The target was a DUF6968 family protein from Pseudomonadota.

Target sequence: MPSQIFAAERIWFAVAPDGTEHEVVVAIGPPTKAERGEWRSVASVGCLETATHSIAGIDSWQAIELAMRFSARRIGHFAEIGWRFYWERGGELATAQDLACVS

Starting minibinder sequence: SPVKVRRYKFYIRIKGHLILAEIIIVGNKVDITLRSLDGKKPSNDVLLDVIDIAVREAERLMAELEDPEYAEVEIKIIVN

Predicted complex (target, then binder):
């Protein structure tokens, strides 16, 4: 995250397909107005991938909504390839649905 | 040293929408532009579907490169 200020974050205990254990921070950056006038929010899924995704919206609301829902879809993708997520070590299973903003 | 620039364009047809996707890869940065071509305003659900398709395509294209690790993906949406 470029500024270490988050609009939202969620911290989960994760188990990779190979059984290794990780702390995963799902983070949404605050919306910022870019040079060209669009609003952007940055989505990060922590150690699951090195890439961050800066998503443009027509306003700050849409930028945050798209970033949050994109993050949920990324978590779903990693779950499909074998990652398991938990609210804490030894705790309840966490899923992409726990991040989704259902319309 | 020279920076390789790769440009890819393709159409996405989904849920009655026609979207032109352009992926530009420069070094470790990926720019994704999604342009609605049919005059229909996509819902956020449709935008997320299109974003997912484009990001997965960018990942596939990046995996074919000499240095597949990258740090930034910028996604821009244009509705005309």
């Amino acid at each position: 995250m470029p500024s270490q200020i988050f609009a939202a974050e969620r911290i989960w205990f994760a188990v990779a397909p190979d059984g290794t254990e990780h702390e995963v921070v799902v983070a949404i950056g605050p919306p910022t107005k870019a040079e060209r006038g669009e609003w952007r929010s940055v989505a990060s899924v922590g150690c699951l991938e090195t890439a961050t995704h800066s998503i443009a919206g027509i306003d700050s609301w849409q930028a945050i909504e798209l970033a949050m829902r994109f993050s949920a879809r990324r978590i779903g993708h990693f779950a499909e390839i074998g990652w398991r997520f938990y609210w804490e070590r030894g705790g309840e299973l966490a899923t992409a649905q726990d991040l989704a903003c259902v319309s | 040293s020279p920076v390789k620039v790769r440009r890819y364009k393709f159409y996405i047809r989904i849920k009655g929408h026609l979207i032109l996707a352009e992926i530009i890869i420069v070094g470790n940065k990926v720019d994704i532009t999604l342009r609605s071509l049919d005059g229909k305003k996509p819902s956020n659900d449709v935008l997320l579907d299109v974003i997912d398709i484009a990001v997965r395509e960018a990942e596939r294209l990046m995996a074919e490169l000499e240095d597949p690790e990258y740090a930034e993906v910028e996604i821009k949406i244009i509705v005309n």

Every structure and binding outcome here came from prediction, and none was measured.

## Trial 1: positions 71 and 76

Carrying A71->L + K76->L, the binder was predicted to bind about as well as the baseline (the best design so far, here the starting one). Both positions lay in binder strand 4. Position 71 kept its backbone hydrogen bond to target T52, a bond that needs no particular side chain. K76 had only grazed target R40 and A56, whereas L76 rested against target E38, to no evident benefit. Neither mutation was kept.

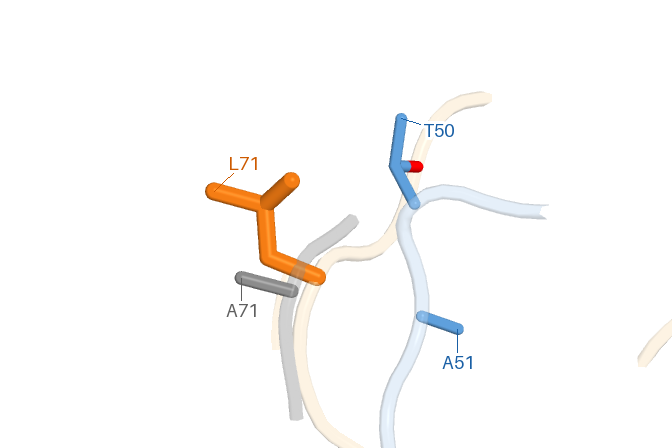
Binder A71->L beside target T50 and A51, with the old side chain gray, the new one orange and target residues blue. Throughout, dashed lines are the polar contacts of just the one model drawn; only those that persist from model to model count as bonds in the text.

## Trial 2: positions 28 and 48

The N28->D + L48->V variant was predicted to bind more tightly, and it became the baseline. Loop position 28 made no lasting contact before or after. In helix 1, L48 had touched target L66, R69, F70 and R73, while the smaller valine reached only the arginines. Binder R56 gained packing against target H77, and binder Y70 lost a backbone hydrogen bond to target T50. Less bulk may have let the helix settle better, though neither mutation was tested alone.

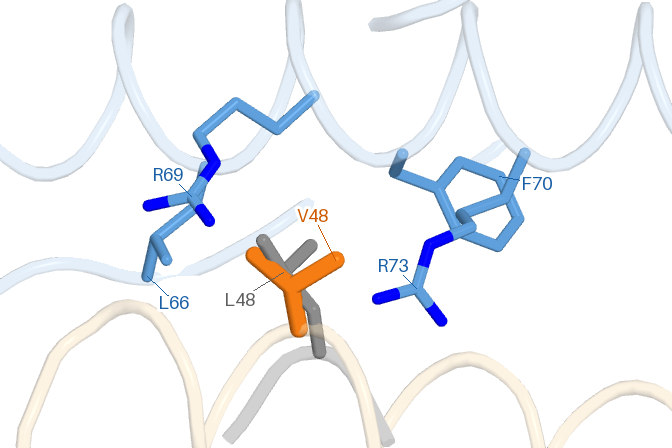
Binder L48->V among target L66, R69, F70 and R73.

## Trial 3: positions 49 and 73

Relative to the baseline, D49->N + V73->M disfavored predicted complex formation and was dropped. On the helix, the salt bridge from D49 to target R73 became a hydrogen bond from neutral asparagine. In strand 4, M73 preserved valine's backbone pairing with target T52 and S54 and its packing against target H53. The lost charge seemed the likelier cause, although binder Y70 did gain a hydrogen bond to target H53.

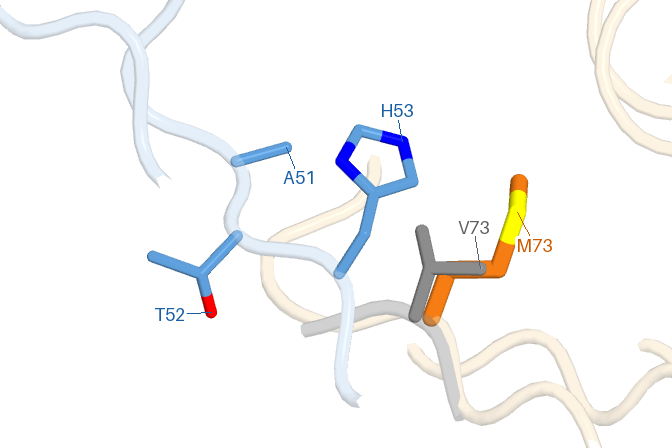
Binder V73->M beside target A51, T52 and H53.

## Trial 4: positions 44 and 49

With N44->D + D49->E, the binder was modelled as binding less tightly, so the baseline stood. Helix residue N44 had hydrogen-bonded to target Q62 and E65. Aspartate kept the first bond but placed a negative charge beside that glutamate. Binder E49, though still acidic, lost the salt bridge to target R73, suggesting that side-chain length mattered as well as charge.

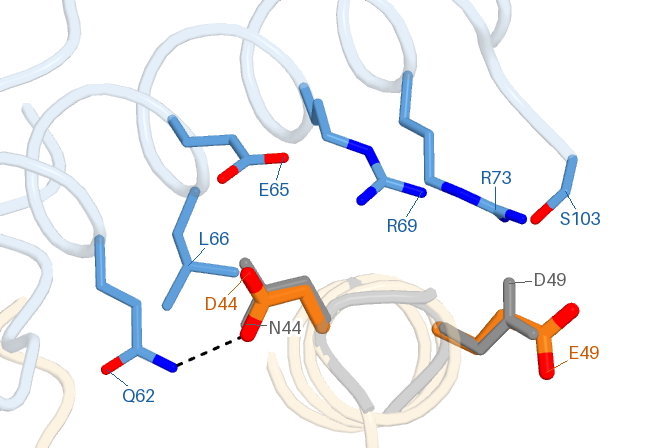
Binder N44->D + D49->E with target Q62, E65, L66 and R73.

## Trial 5: positions 44 and 56

Carrying N44->R + R56->H, the binder was greatly impaired in predicted binding, and the pair was discarded. R44 formed a salt bridge with target E65, but gave up the hydrogen bond to target Q62 and approached the positive target R69. H56 added a hydrogen bond to target H77. Elsewhere, binder L47 came away from target L66, and binder D52 lost its salt bridge to target R73. The new bonds apparently could not offset a poorer fit along the helix.

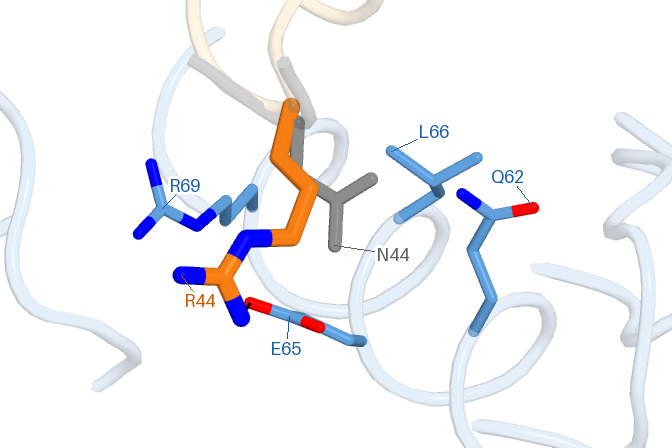
Binder N44->R near target Q62, E65, L66 and R69.

## Trial 6: positions 45 and 56

The D45->W + R56->H variant was expected to bind far less tightly than the baseline and was set aside. Helix residue D45 had formed a salt bridge with target R69, whereas tryptophan lay against target S103. H56 only skimmed target H77, where arginine had packed. Losing the salt bridge was a plausible cost, but R56->H, shared with trial 5, could also have contributed.

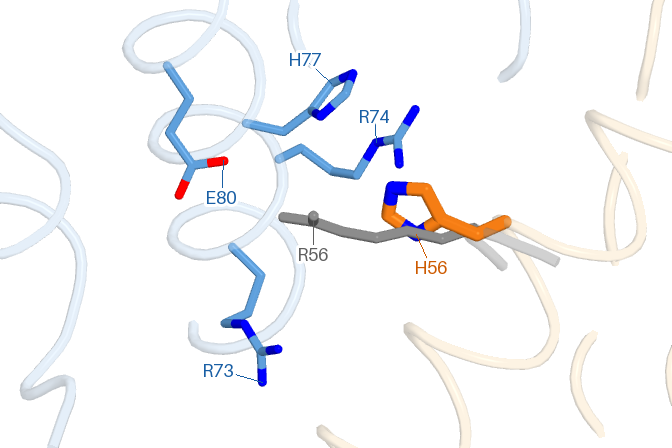
Binder R56->H near target R73, R74, H77 and E80.

## Trial 7: positions 52 and 73

Relative to the baseline, D52->L + V73->N left predicted complex formation about the same and was not adopted. On the helix, L52 lost the salt bridge to target R73 but packed against that residue and target F70, so nonpolar contact may have compensated. Binder N73 no longer paired with the target strand. Binder D28 reached target T50, while binder V55 and R56 left target F70 and H77, respectively. Quite different contacts thus gave a similar outcome.

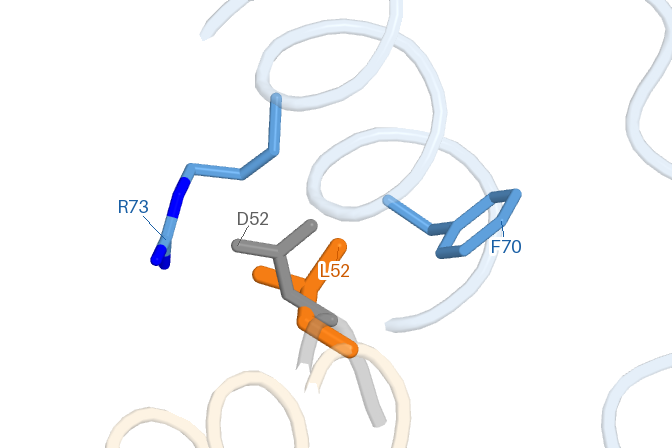
Binder D52->L beside target F70 and R73.

## Trial 8: positions 49 and 52

With D49->Q + D52->N, the binder was predicted to bind far less tightly, and the baseline was retained. Both aspartates had formed salt bridges with target R73. The variant could not be placed reliably on the target, so its contacts were unknown. Swapping both acids for neutral amides probably removed too much attraction to that arginine.

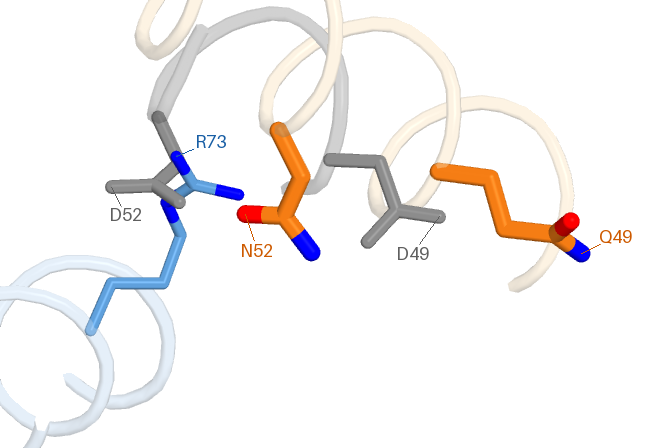
Binder D49->Q + D52->N with target R73.

## Trial 9: positions 48 and 71

Carrying V48->L + A71->V, the binder was impaired in computed binding, and neither mutation went forward. The restored leucine again reached target L66 and F70, yet binder D52 lost its salt bridge to target R73 and binder R56 left target H77. V71 kept the backbone pairing with target T52. Extra packing at position 48 may have come at the expense of contacts farther along the helix.

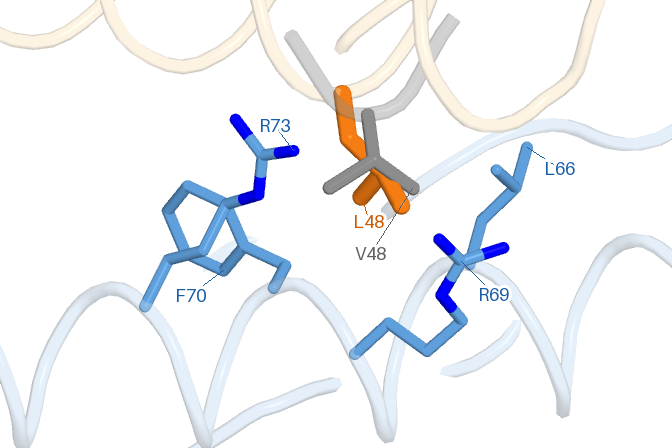
Binder V48->L among target L66, R69, F70 and R73.

## Trial 10: positions 45 and 52

The D45->P + D52->H variant was modelled as binding much less tightly than the baseline and was dropped. It lacked acids that had paired with target R69 and R73, and no dependable bound arrangement emerged. Proline, which cannot donate a backbone hydrogen bond, may also have disturbed the helix.

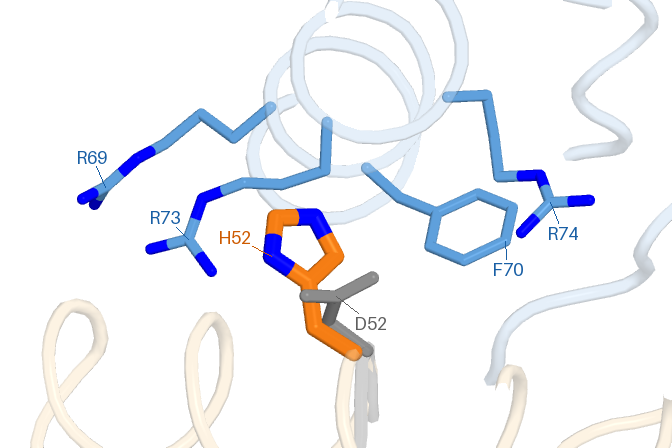
Binder D52->H, overlaid on the baseline pose, near target R69, F70, R73 and R74.

## Trial 11: positions 45 and 49

Relative to the baseline, D45->Y + D49->R strongly disfavored predicted complex formation and was rejected. The aspartates had formed salt bridges with target R69 and R73, and the variant's position was too uncertain to assign new contacts. A bulky neutral ring and a positive charge would presumably suit this arginine-rich surface poorly.

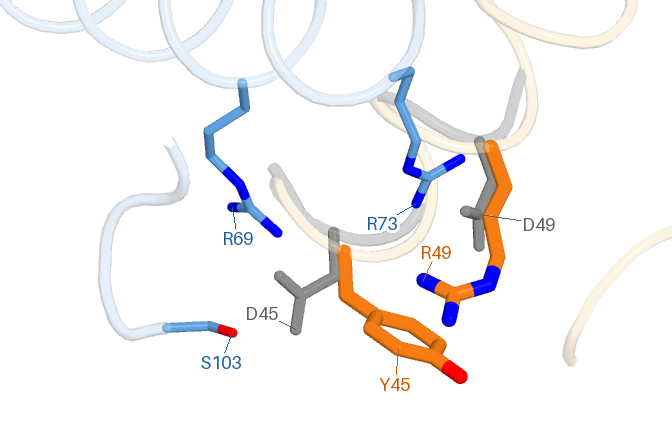
Binder D45->Y + D49->R, overlaid on the baseline pose, with target R69, R73 and S103.

## Trial 12: positions 3 and 48

With V3->I + V48->L, the binder was expected to bind less tightly, leaving the baseline in place. Loop position 3 had no stable contact with either side chain. L48 regained target L66 and F70 and a backbone hydrogen bond to target R73, so the contacts alone did not explain the decline. Together with trials 2 and 9, however, the result pointed toward valine at position 48.

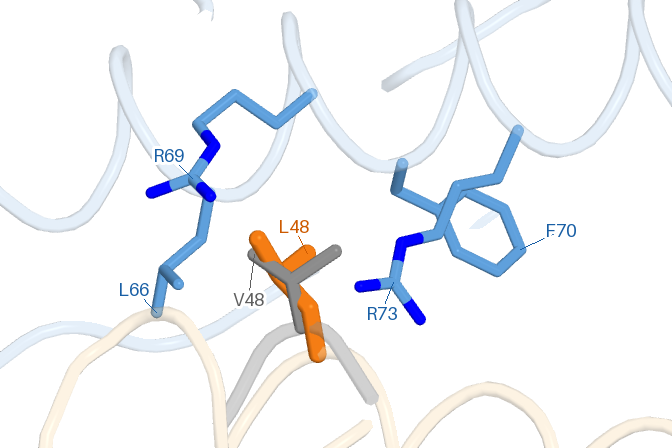
Binder V48->L beside target L66, R69, F70 and R73.

## Trial 13: positions 49 and 52

Carrying D49->L + D52->H, the binder had weaker predicted binding than the baseline and was not kept. Both salt bridges to target R73 disappeared: L49 hardly reached the arginine, and H52 merely leaned against it. Binder R56 also lost its packing with target H77. As in trial 8, leaving target R73 without either acidic partner appeared costly.

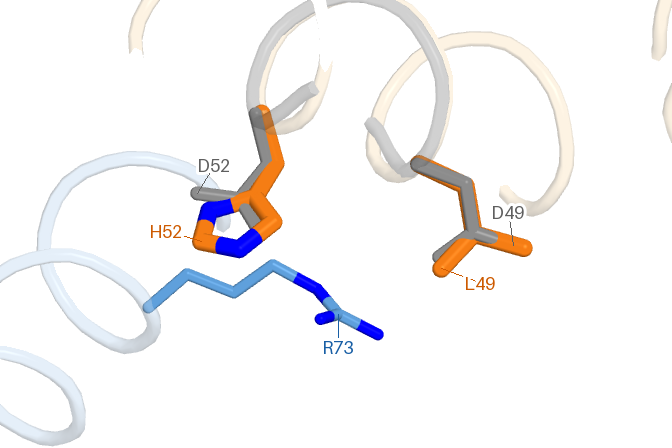
Binder D49->L + D52->H around target R73.

## Trial 14: positions 51 and 59

The I51->R + E59->R variant was predicted to bind far less tightly and was discarded. In the baseline helix, I51 packed against target F70, and E59 formed a salt bridge with target R74 despite lying near target E49. The variant gave no trustworthy binding geometry. Charge in a nonpolar contact, repulsion from target R74, or both could have been responsible.

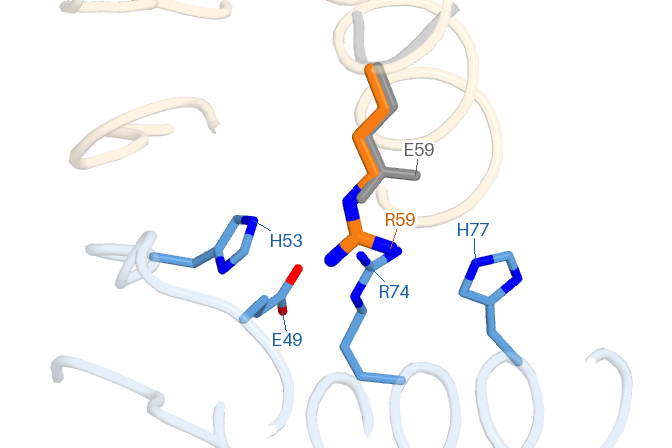
Binder E59->R, overlaid on the baseline pose, near target E49, H53, R74 and H77.

## Trial 15: positions 71 and 76

Relative to the baseline, A71->I + K76->Q left computed binding essentially unaffected and was not carried forward. I71 retained the backbone hydrogen bond to target T52, and Q76, like lysine, only brushed target R40 and A56. In agreement with trial 1, these strand 4 side chains seemed to matter little.

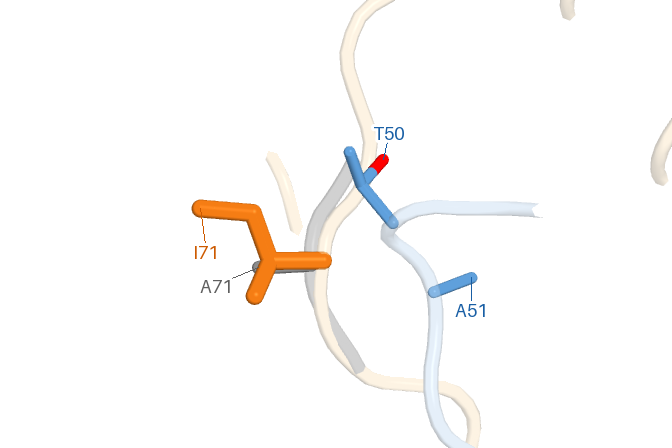
Binder A71->I beside target T50 and A51.

## Trial 16: positions 1 and 33

With S1->N + T33->D, the binder was predicted to bind more tightly, and it became the baseline. Position 1 made no persistent contact in either form. Nor had T33 in strand 3, but D33 formed a salt bridge with target R40, despite the negative target E38 nearby. Binder D28 gained packing and a hydrogen bond with target T50.

In this model, binder D28, V30 and I32 supplied the backbone pairing with target T52, S54 and A56, a role strand 4 had played at the start. The new salt bridge may have favored this arrangement, though T33->D was not tested alone.

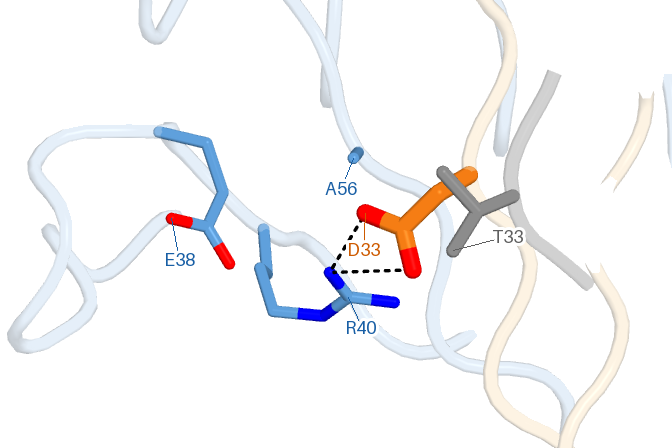
Binder T33->D near target E38, R40 and A56, with the old binder overlaid on the new pose.

## Trial 17: positions 28 and 48

Carrying D28->T + V48->W, the binder was severely impaired in predicted binding, so the baseline stood. D28 had engaged target T50 and T52, and V48 had rested against target R69 and R73. No reliable complex was obtained for the variant. Crowding by tryptophan would fit the earlier leucine results, but the loop mutation might also have contributed.

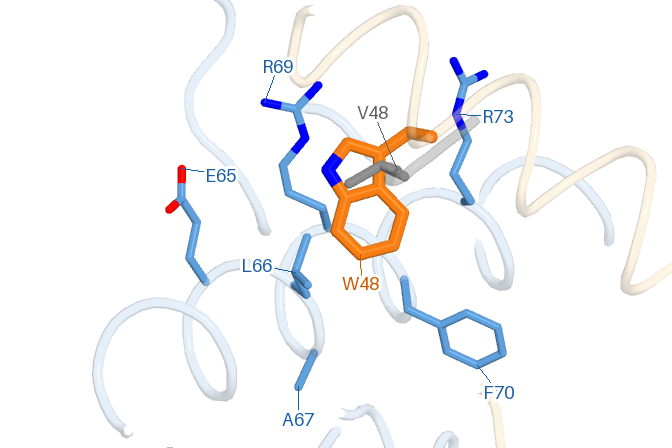
Binder V48->W among target E65, L66, R69, F70 and R73.

## Trial 18: positions 31 and 66

The D31->S + E66->A variant was expected to bind less tightly than the baseline and was dropped. In strand 3, D31 had lightly touched target R40 and S54, while S31 made no lasting contact. Loop position 66 had none before or after. Nevertheless, the binder shifted: its D28 lost target T50 and T52, its V73 engaged target H53 and S54, and its E74 met target R40. This resembled a return to strand 4 pairing, which the local contacts did not readily explain.

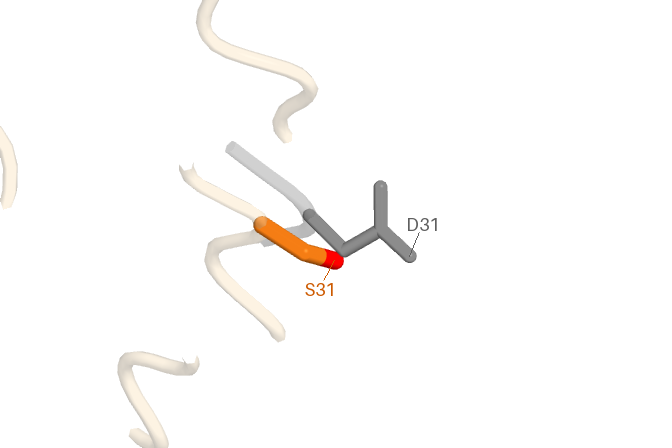
Binder D31->S, with the old binder overlaid on the new pose and no target residue near enough to draw.

## The final design and its interface

The best design overall came from trial 16 and carried S1->N + N28->D + T33->D + L48->V. It was predicted to bind better than the starting design, with a confidently modelled interface.

Final sequence: NPVKVRRYKFYIRIKGHLILAEIIIVGDKVDIDLRSLDGKKPSNDVLVDVIDIAVREAERLMAELEDPEYAEVEIKIIVN

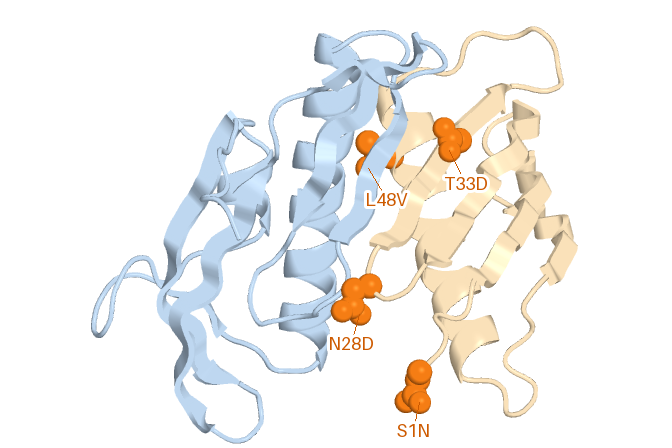
The whole final complex, with the target pale blue, the binder pale orange and side chains that differ from the start as orange spheres.

The predictions favored a binder helix with acids facing the target's arginines: binder D45 for target R69, binder D49 and D52 for target R73, and binder E59 for target R74. Every variant that replaced D45 or D49 fared worse, always alongside another mutation, whereas leucine was tolerated at position 52 in one pair. Nonpolar binder L47, I51 and V55 covered target H53, I55, L66 and F70. The preferred helix also had a small valine at 48, a neutral asparagine at 44 for target Q62 and E65, and arginine at 56 against target H77.

Along the target strand, the favored design paired through the backbone of binder D28, V30 and I32, with an acid at binder position 33 for target R40. The predictions argued against stripping the helix of its acids, adding bulk at binder position 48, or placing positive charge at binder positions 44, 49, 51 or 59.